Side-chain replacements in an antibody Fv against toxin RelG

The site on toxin RelG poses a mixed chemical problem. Its largely helical surface sets aliphatic side chains and a tyrosine beside arginines and glutamines, so a binder has to cover nonpolar atoms without stranding polar groups away from water. Every structure and binding outcome described here was predicted by computation, and none was measured in an assay.

Target sequence: MNYTIAIKKQASKALANLSQDSYQKVRDGIRALADNPRPAGCLKLTGREGWRIRIGVYRVIYAIDDSAKKVIILDIGHRKDIYR

Starting design: VH: QVQLVQSGAEVKKPGASVKVSCKAFGYTFTDDPIHWVRQAPGQGLEWVGWIDPSLDVTKYAQKFQGRVTMTRDTSISTAYMELSRLRSDDTAVYYCARLLYRRGSYSFDVWGQGTMVTVSS VL: DIQMTQSPSSVSASVGDRVTIACRASQDISKFLNWYQQRPGKAPQLLIYAASRLESGVPSRFSGSGSGTDFTLTINSLQPEDFATYYCQQNAEISLTFGGGTKLEIK

This is the structural model for those sequences.
Amino acid sequence: MNYTIAIKKQASKALANLSQDSYQKVRDGIRALADNPRPAGCLKLTGREGWRIRIGVYRVIYAIDDSAKKVIILDIGHRKDIYR
Amino acid sequence: QVQLVQSGAEVKKPGASVKVSCKAFGYTFTDDPIHWVRQAPGQGLEWVGWIDPSLDVTKYAQKFQGRVTMTRDTSISTAYMELSRLRSDDTAVYYCARLLYRRGSYSFDVWGQGTMVTVSS
Amino acid sequence: DIQMTQSPSSVSASVGDRVTIACRASQDISKFLNWYQQRPGKAPQLLIYAASRLESGVPSRFSGSGSGTDFTLTINSLQPEDFATYYCQQNAEISLTFGGGTKLEIK
Repeated sequence: MNYTIAIKKQASKALANLSQDSYQKVRDGIRALADNPRPAGCLKLTGREGWRIRIGVYRVIYAIDDSAKKVIILDIGHRKDIYR
Repeated sequence: QVQLVQSGAEVKKPGASVKVSCKAFGYTFTDDPIHWVRQAPGQGLEWVGWIDPSLDVTKYAQKFQGRVTMTRDTSISTAYMELSRLRSDDTAVYYCARLLYRRGSYSFDVWGQGTMVTVSS
Repeated sequence: DIQMTQSPSSVSASVGDRVTIACRASQDISKFLNWYQQRPGKAPQLLIYAASRLESGVPSRFSGSGSGTDFTLTINSLQPEDFATYYCQQNAEISLTFGGGTKLEIK
């Protein structure tokens, strides 16, 4: 299964501001969505379009376009933001 | 053999743009980030920015924000750096380098040969 | 950004000498410090990564030490091919920075 990955500007900026080690982990998790856009542990968001996965202390919000075979990374946030 | 091969020297006038290419050989281009580093004549090394070829994520040094664009073409394993609104103090050798992760650390294990960009009136 | 201060800026030495080059980071970078050698007219080449690990093919007369903020490159028994400029570089952040360089000249 070969989806292409697109990154929205806000998510790209968030990625570029991670530490080297955090960037590598989140990148590898995002790249894996090309092979399986709905992995174990993903959640479909309620009341809005999109999906969420967790990679370490980060959450990745993304959309899936099955007709175009495309995954669109919308946002990346730190898990601490969950309590705010 | 892992190798980065850059495009040839350029002579430009102030206000022009230059686009330098960096073609990768001997490894999977999308596995490792490409960084751009420049060196003005007689000066030290200066980080310009980087691109992750797999995700097309970029980051630029503050001093180059708004003037530099880094792109890639994964079908030909090539990274590009374009610098616009050139000034005479942009005269430098521009290197691409691969950032490799090994044993918990990152390093530039492979460098391109460099591209001399001369900006003069 | 993390500032890297390298000293001395130049050193004159003879073949066979022992030379030590220092690099200081503006904040704790753990072991995330690399050393590069640049011969005139050539691209830099990696000598040492993770503060102390020799790159493949680098002679054992080169050694690196330090962690945190203070780092040292040592060249034992200097050879003619070692006359070059040496740079330290931090890789703790994606925004990489280099030291100002140390030019090693033959006496």

Numbering is sequential along each chain, rather than by an antibody scheme. Binder residues carry VH or VL, and residues without a chain label belong to the target.

In the starting model, CDR-H2 supplied most of the contacts, including those with Y23 and an aliphatic patch. VH D31 in CDR-H1 formed a salt bridge with R31, while CDR-H3 and CDR-L3 met around Q20. Each trial was made from, and compared with, the best design so far, called the current lead.

Trial 1. VH D52F was combined with VL N91M and VL E93R. The CDR-H2 aspartate had packed against Y23 and R27, hydrogen-bonding to the first and forming a salt bridge with the second; both CDR-L3 residues had only grazed Q20. Predicted binding was far weaker, and no reliable complex emerged. Losing the carboxylate was a plausible cause, though the replacements were not separated.

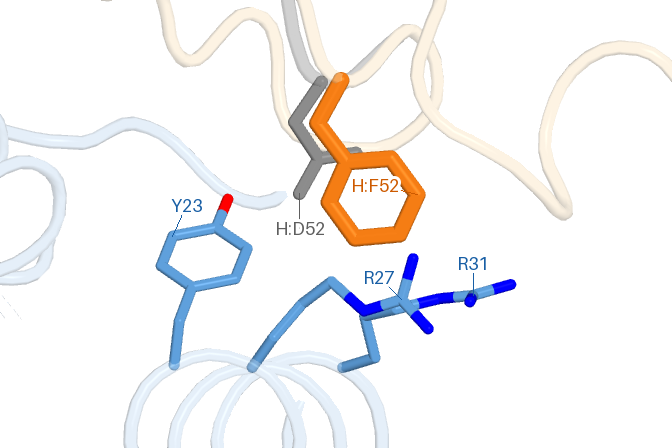
VH D52F is overlaid on the earlier pose near Y23, R27 and R31, with the old side chain gray, the new one orange and target residues blue. Here and below, any dashes link polar atoms that lie close in one sampled model; the description keeps to bonds found in a majority of the models.

Trial 2. VH L55R replaced a CDR-H2 leucine that had rested against I7, R27 and I30. Computed binding went down sharply. The variant could not be placed with confidence, probably because a long, positive side chain suited neither the isoleucines nor the neighbouring arginine.

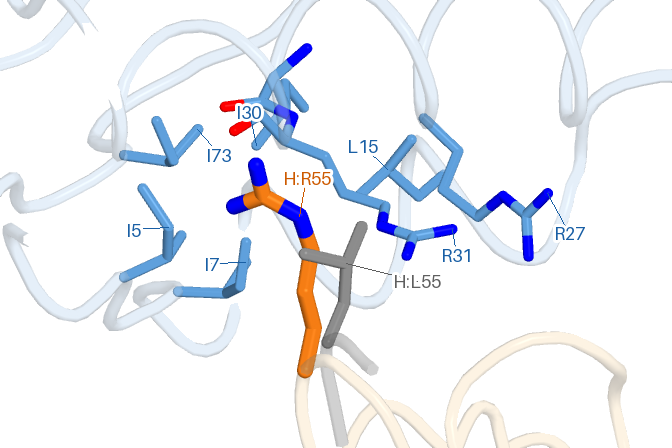
VH L55R is superimposed on the earlier pose among I7, R27 and I30.

Trial 3. VH Y106F removed the hydroxyl from a CDR-H3 tyrosine that had packed against Q20 and hydrogen-bonded to its backbone and to Q24. This was predicted to improve binding, and the variant became the current lead. The phenylalanine lay against Q20, D21 and Q24. Elsewhere, the backbones of VL A92 and VL E93 gained hydrogen bonds to Q20, and VL I94 reached A16. Freed from satisfying a hydroxyl, the ring may have settled so that CDR-L3 could approach more closely.

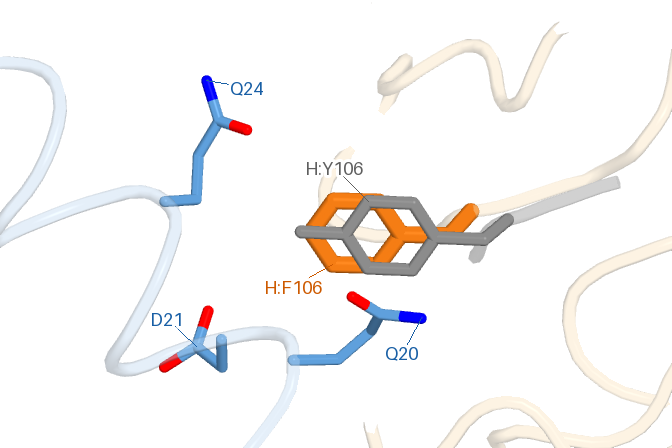
VH Y106F is shown with Q20, D21 and Q24.

Trial 4. VL N91S shortened a CDR-L3 residue that had only brushed Q20. Predicted binding was essentially unchanged, and the replacement was not kept. Serine made the same marginal contact, suggesting that the amide had contributed little.

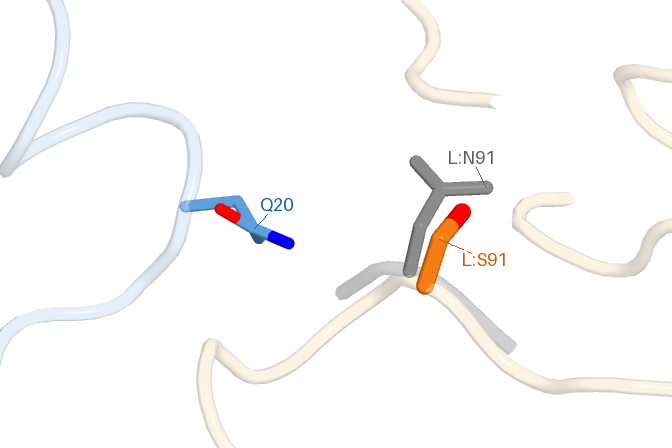
VL N91S is shown near Q20.

Trial 5. VH S54A, VL K31R and VL N91S came together. The CDR-H2 serine had hydrogen-bonded to R27 and leaned on R31, the CDR-L1 lysine had made no lasting contact, and the asparagine had skimmed Q20. Computed binding stayed about level, so the current lead stood. VH A54 lost the hydrogen bond but still touched R31, and the VL contacts were as before. That bond was apparently dispensable.

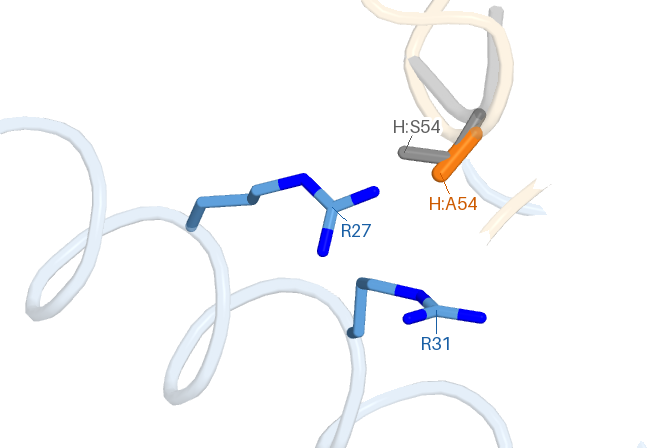
VH S54A appears beside R27 and R31.

Trial 6. VH K59W replaced a CDR-H2 lysine that had lain against A16 and hydrogen-bonded to its backbone. The variant was a much poorer predicted binder, with no dependable bound arrangement. A bulky, rigid indole probably could not reproduce the reach of a flexible amine toward a backbone carbonyl.

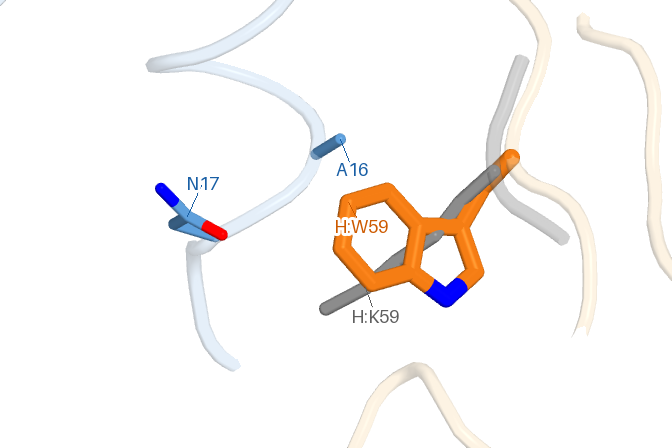
VH K59W is shown with A16 and N17.

Trial 7. VH Y101F took the hydroxyl from a CDR-H3 tyrosine that had touched Q24. Predicted binding hardly moved, and the tyrosine was retained. Phenylalanine made no persistent target contact, so this interaction seemed to carry little weight.

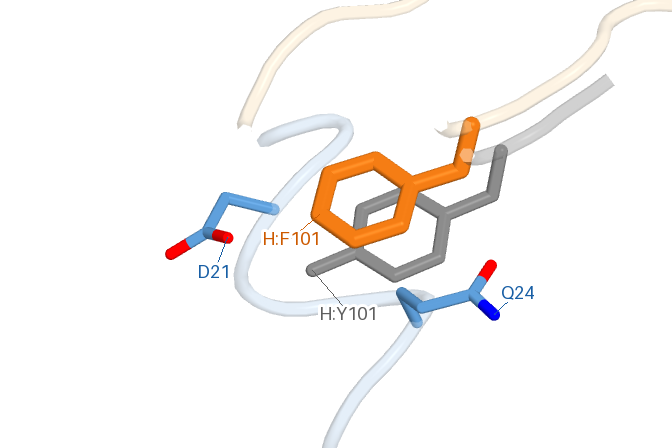
VH Y101F is drawn with D21 and Q24.

Trial 8. VH L55I exchanged the leucine against I7, R27 and I30 for its isomer. The replacement was predicted to impair binding severely. Isoleucine kept I7 and R27 but missed I30. VH V57 also lost A16, VH Y101 lost Q24, and VL A92 lost its hydrogen bond to Q20. Branching nearer the backbone probably shifted the fit, suggesting that shape mattered here as well as hydrophobicity.

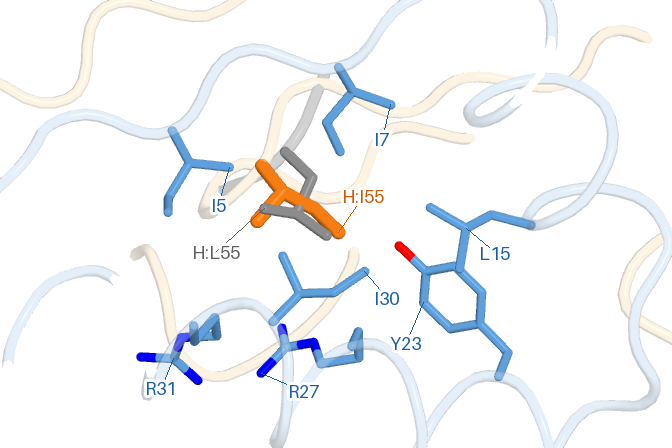
VH L55I is shown among I7, R27 and I30.

Trial 9. VH W50S replaced the CDR-H2 tryptophan that had packed against Y23. Computed binding went down steeply, and the modelling gave no trustworthy complex. Serine was presumably too small to supply the broad surface on which the target's ring had rested.

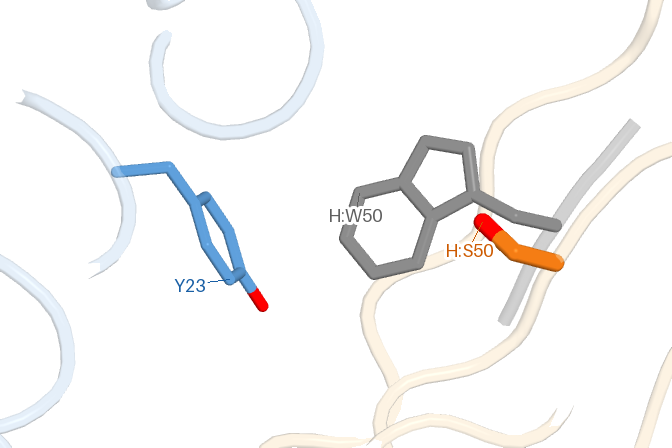
VH W50S appears with Y23.

Trial 10. VH D52G, VH L55R and VH L99I were combined. The aspartate had held Y23 and R27, VH L55 had met I7, R27 and I30, and VH L99 in CDR-H3 had scarcely reached Q20. Predicted binding was much weaker, with no convincing placement. VH L55R had done similar damage alone and may have sufficed, leaving the other replacements' effects unknown.

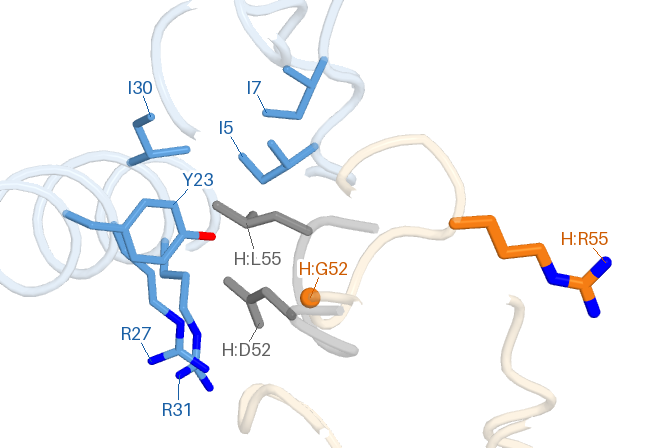
VH L55R and VH D52G are laid onto the earlier pose near I7, Y23, R27 and I30.

Trial 11. VH T58P altered a CDR-H2 threonine with only a glancing contact to A16. This was a far poorer predicted binder, and its position on the target was uncertain. So slight a contact did not explain the result. Proline, which restricts the backbone and lacks an amide hydrogen, may have distorted the segment carrying VH V57 and VH K59.

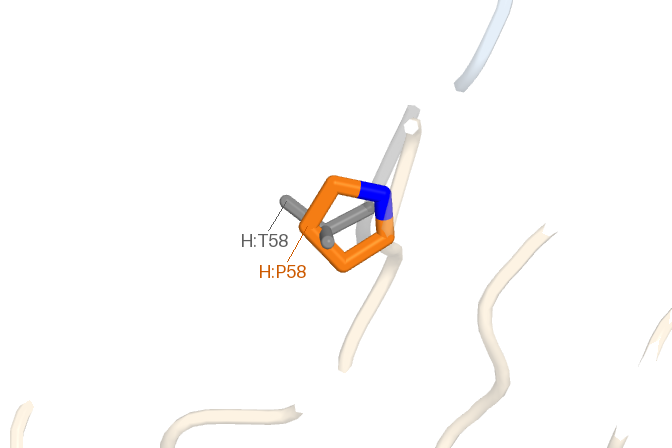
VH T58P is shown with no target residue close enough to draw.

Trial 12. VH S54E, VH F106Y and VL I94L were made together. The serine had contacted R27 and R31; the phenylalanine Q20, D21 and Q24; and the CDR-L3 isoleucine A16, Q20 and Y23. The combination was predicted to impair binding greatly. Glutamate formed salt bridges with both arginines and leucine kept the isoleucine's partners, but tyrosine touched only Q20. VH L55 lost I30, and VL A92 lost its bond to Q20. Disturbed packing seemed to outweigh the added charge pairs, although no single replacement could be blamed.

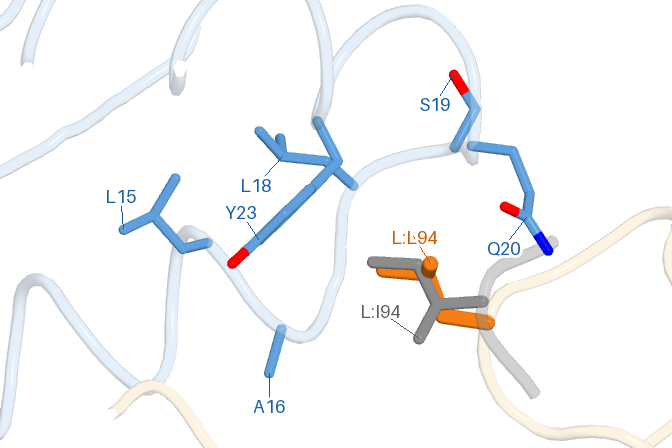
VL I94L is shown with A16, Q20 and Y23.

Trial 13. VL A92L enlarged a CDR-L3 alanine whose backbone had hydrogen-bonded to that of Q20. Predicted binding became far weaker. The bond disappeared, and leucine only grazed Q20. The added bulk probably displaced the loop, since even a backbone contact depends on there being room for the side chain.

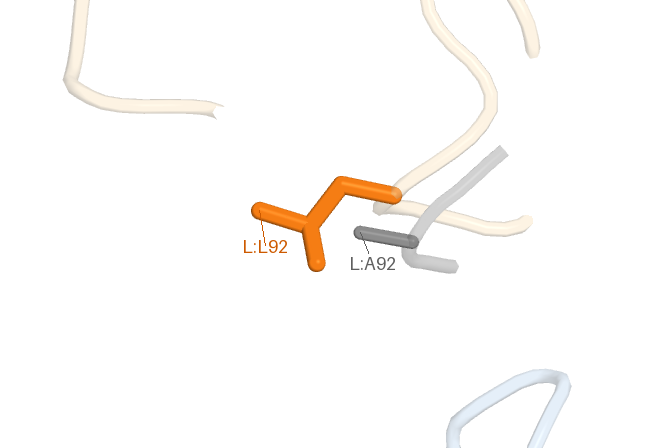
VL A92L is drawn without target residues, none being near enough.

Trial 14. VH W50V, VH S54D and VH L55Y changed CDR-H2 together. The tryptophan had supported Y23, the serine had met R27 and R31, and the leucine had covered I7, R27 and I30. Computed binding went down heavily, and no well-defined complex resulted. Earlier single replacements made VH W50V and VH L55Y the likelier culprits, but neither was isolated.

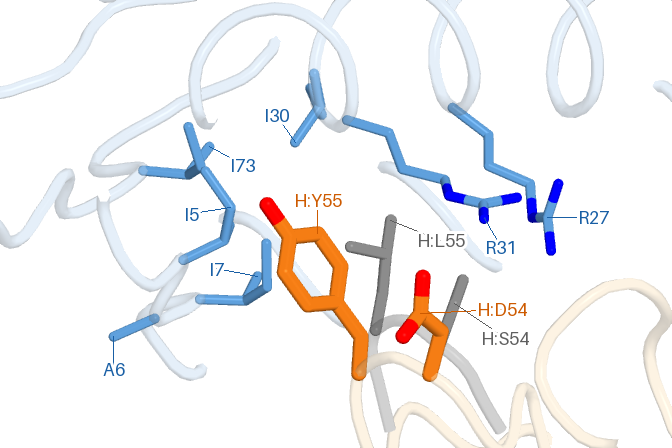
VH L55Y and VH S54D are overlaid on the earlier pose beside I7, R27, I30 and R31.

Trial 15. VH S54A, now alone, replaced the serine that had bonded to R27 and touched R31. It was about as good a predicted binder as the current lead, which stayed in place. Alanine kept only the R31 contact. The hydrogen bond may have added little because R27 already had partners in VH D31 and VH D52.

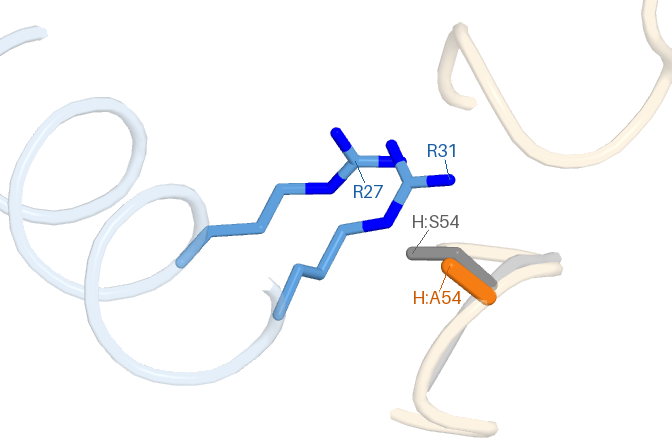
VH S54A is shown with R27 and R31.

Trial 16. VH S105Y placed a ring at a CDR-H3 position that had made no sustained target contact. Computed binding went up, and this variant became the current lead. Tyrosine made no sustained contact either, but VH L99 now packed against Q20. The effect was probably indirect, perhaps through the shape of the loop.

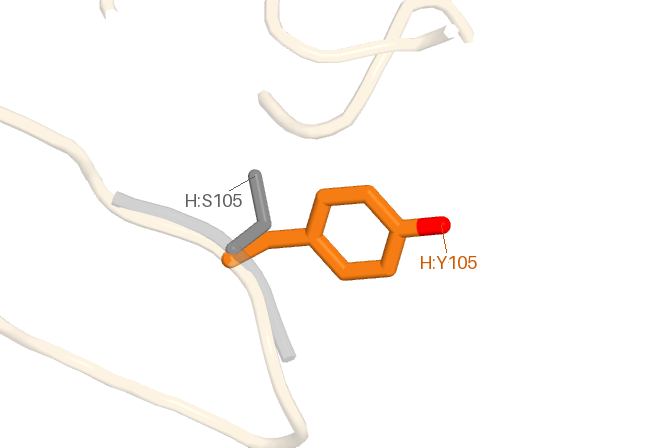
VH S105Y appears with no target residue within drawing range.

Trial 17. VH P33T replaced a CDR-H1 proline that had not consistently touched the target. Predicted binding was weaker, and the proline was kept. Threonine likewise found no steady partner, while VH L99 lost Q20, VH F106 lost D21, and VL A92 lost its hydrogen bond. The rigid proline may have helped to position neighbouring loops.

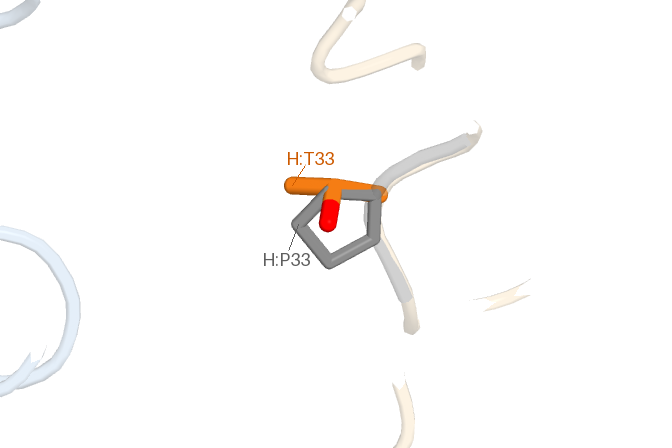
VH P33T is shown with no target residue near enough to include.

Trial 18. VH S54A was joined by VH F108L and VL N91T. The serine had contacted R27 and R31, the CDR-H3 phenylalanine had lacked a stable target contact, and the asparagine had brushed Q20. Predicted binding was stronger, and all three replacements were kept. Alanine touched R31 without bonding to R27, the other two positions gained no contacts, and VH L99 no longer packed against Q20. These contacts did not explain the gain. VH S54A had been neutral earlier, which hinted at the other replacements or the combination.

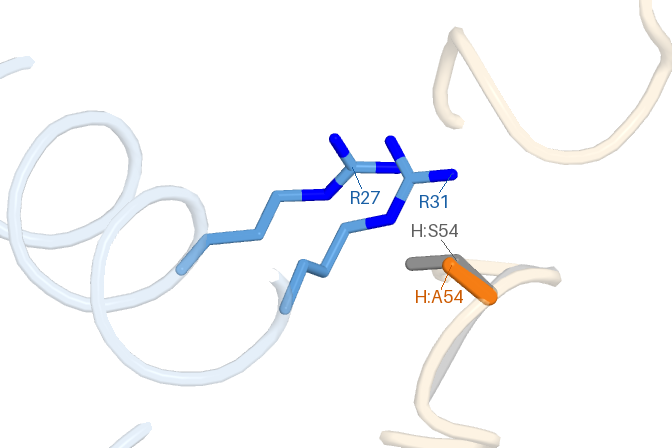
VH S54A is drawn beside R27 and R31.

The design from trial 18 was the best overall, carrying VH S54A, VH S105Y, VH Y106F, VH F108L and VL N91T. It was a far better predicted binder than the start, and its interface was modelled with confidence.

Final design: VH: QVQLVQSGAEVKKPGASVKVSCKAFGYTFTDDPIHWVRQAPGQGLEWVGWIDPALDVTKYAQKFQGRVTMTRDTSISTAYMELSRLRSDDTAVYYCARLLYRRGYFSLDVWGQGTMVTVSS VL: DIQMTQSPSSVSASVGDRVTIACRASQDISKFLNWYQQRPGKAPQLLIYAASRLESGVPSRFSGSGSGTDFTLTINSLQPEDFATYYCQQTAEISLTFGGGTKLEIK

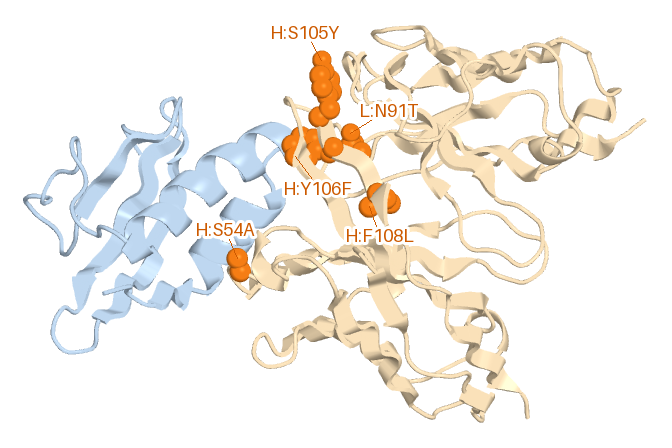
The whole final complex is shown with the target pale blue, the binder pale orange and side chains that differ from the start as orange spheres.

Against this site, the predictions favored a closely fitted CDR-H2. It offered a broad aromatic at VH W50 for Y23, a carboxylate at VH D52 for Y23 and R27, and a flexible hydrogen-bond donor at VH K59 for the A16 backbone, although the aspartate was never replaced alone. VH L55, which finally lay against I5, I7, R27 and I30, was strongly preferred to both isoleucine and arginine. Beside R31, which paired with VH D31, either serine or alanine served at VH position 54.

Around Q20, the predictions favored phenylalanine over tyrosine at VH position 106, and a small residue at VL position 92 that let the backbones meet. Tyrosine at VH position 105 and proline at VH position 33 were preferred despite lacking steady target contacts. The models argued against proline at VH position 58, against added bulk at VH position 59 or VL position 92, and against trading well-fitted packing for extra polar contacts.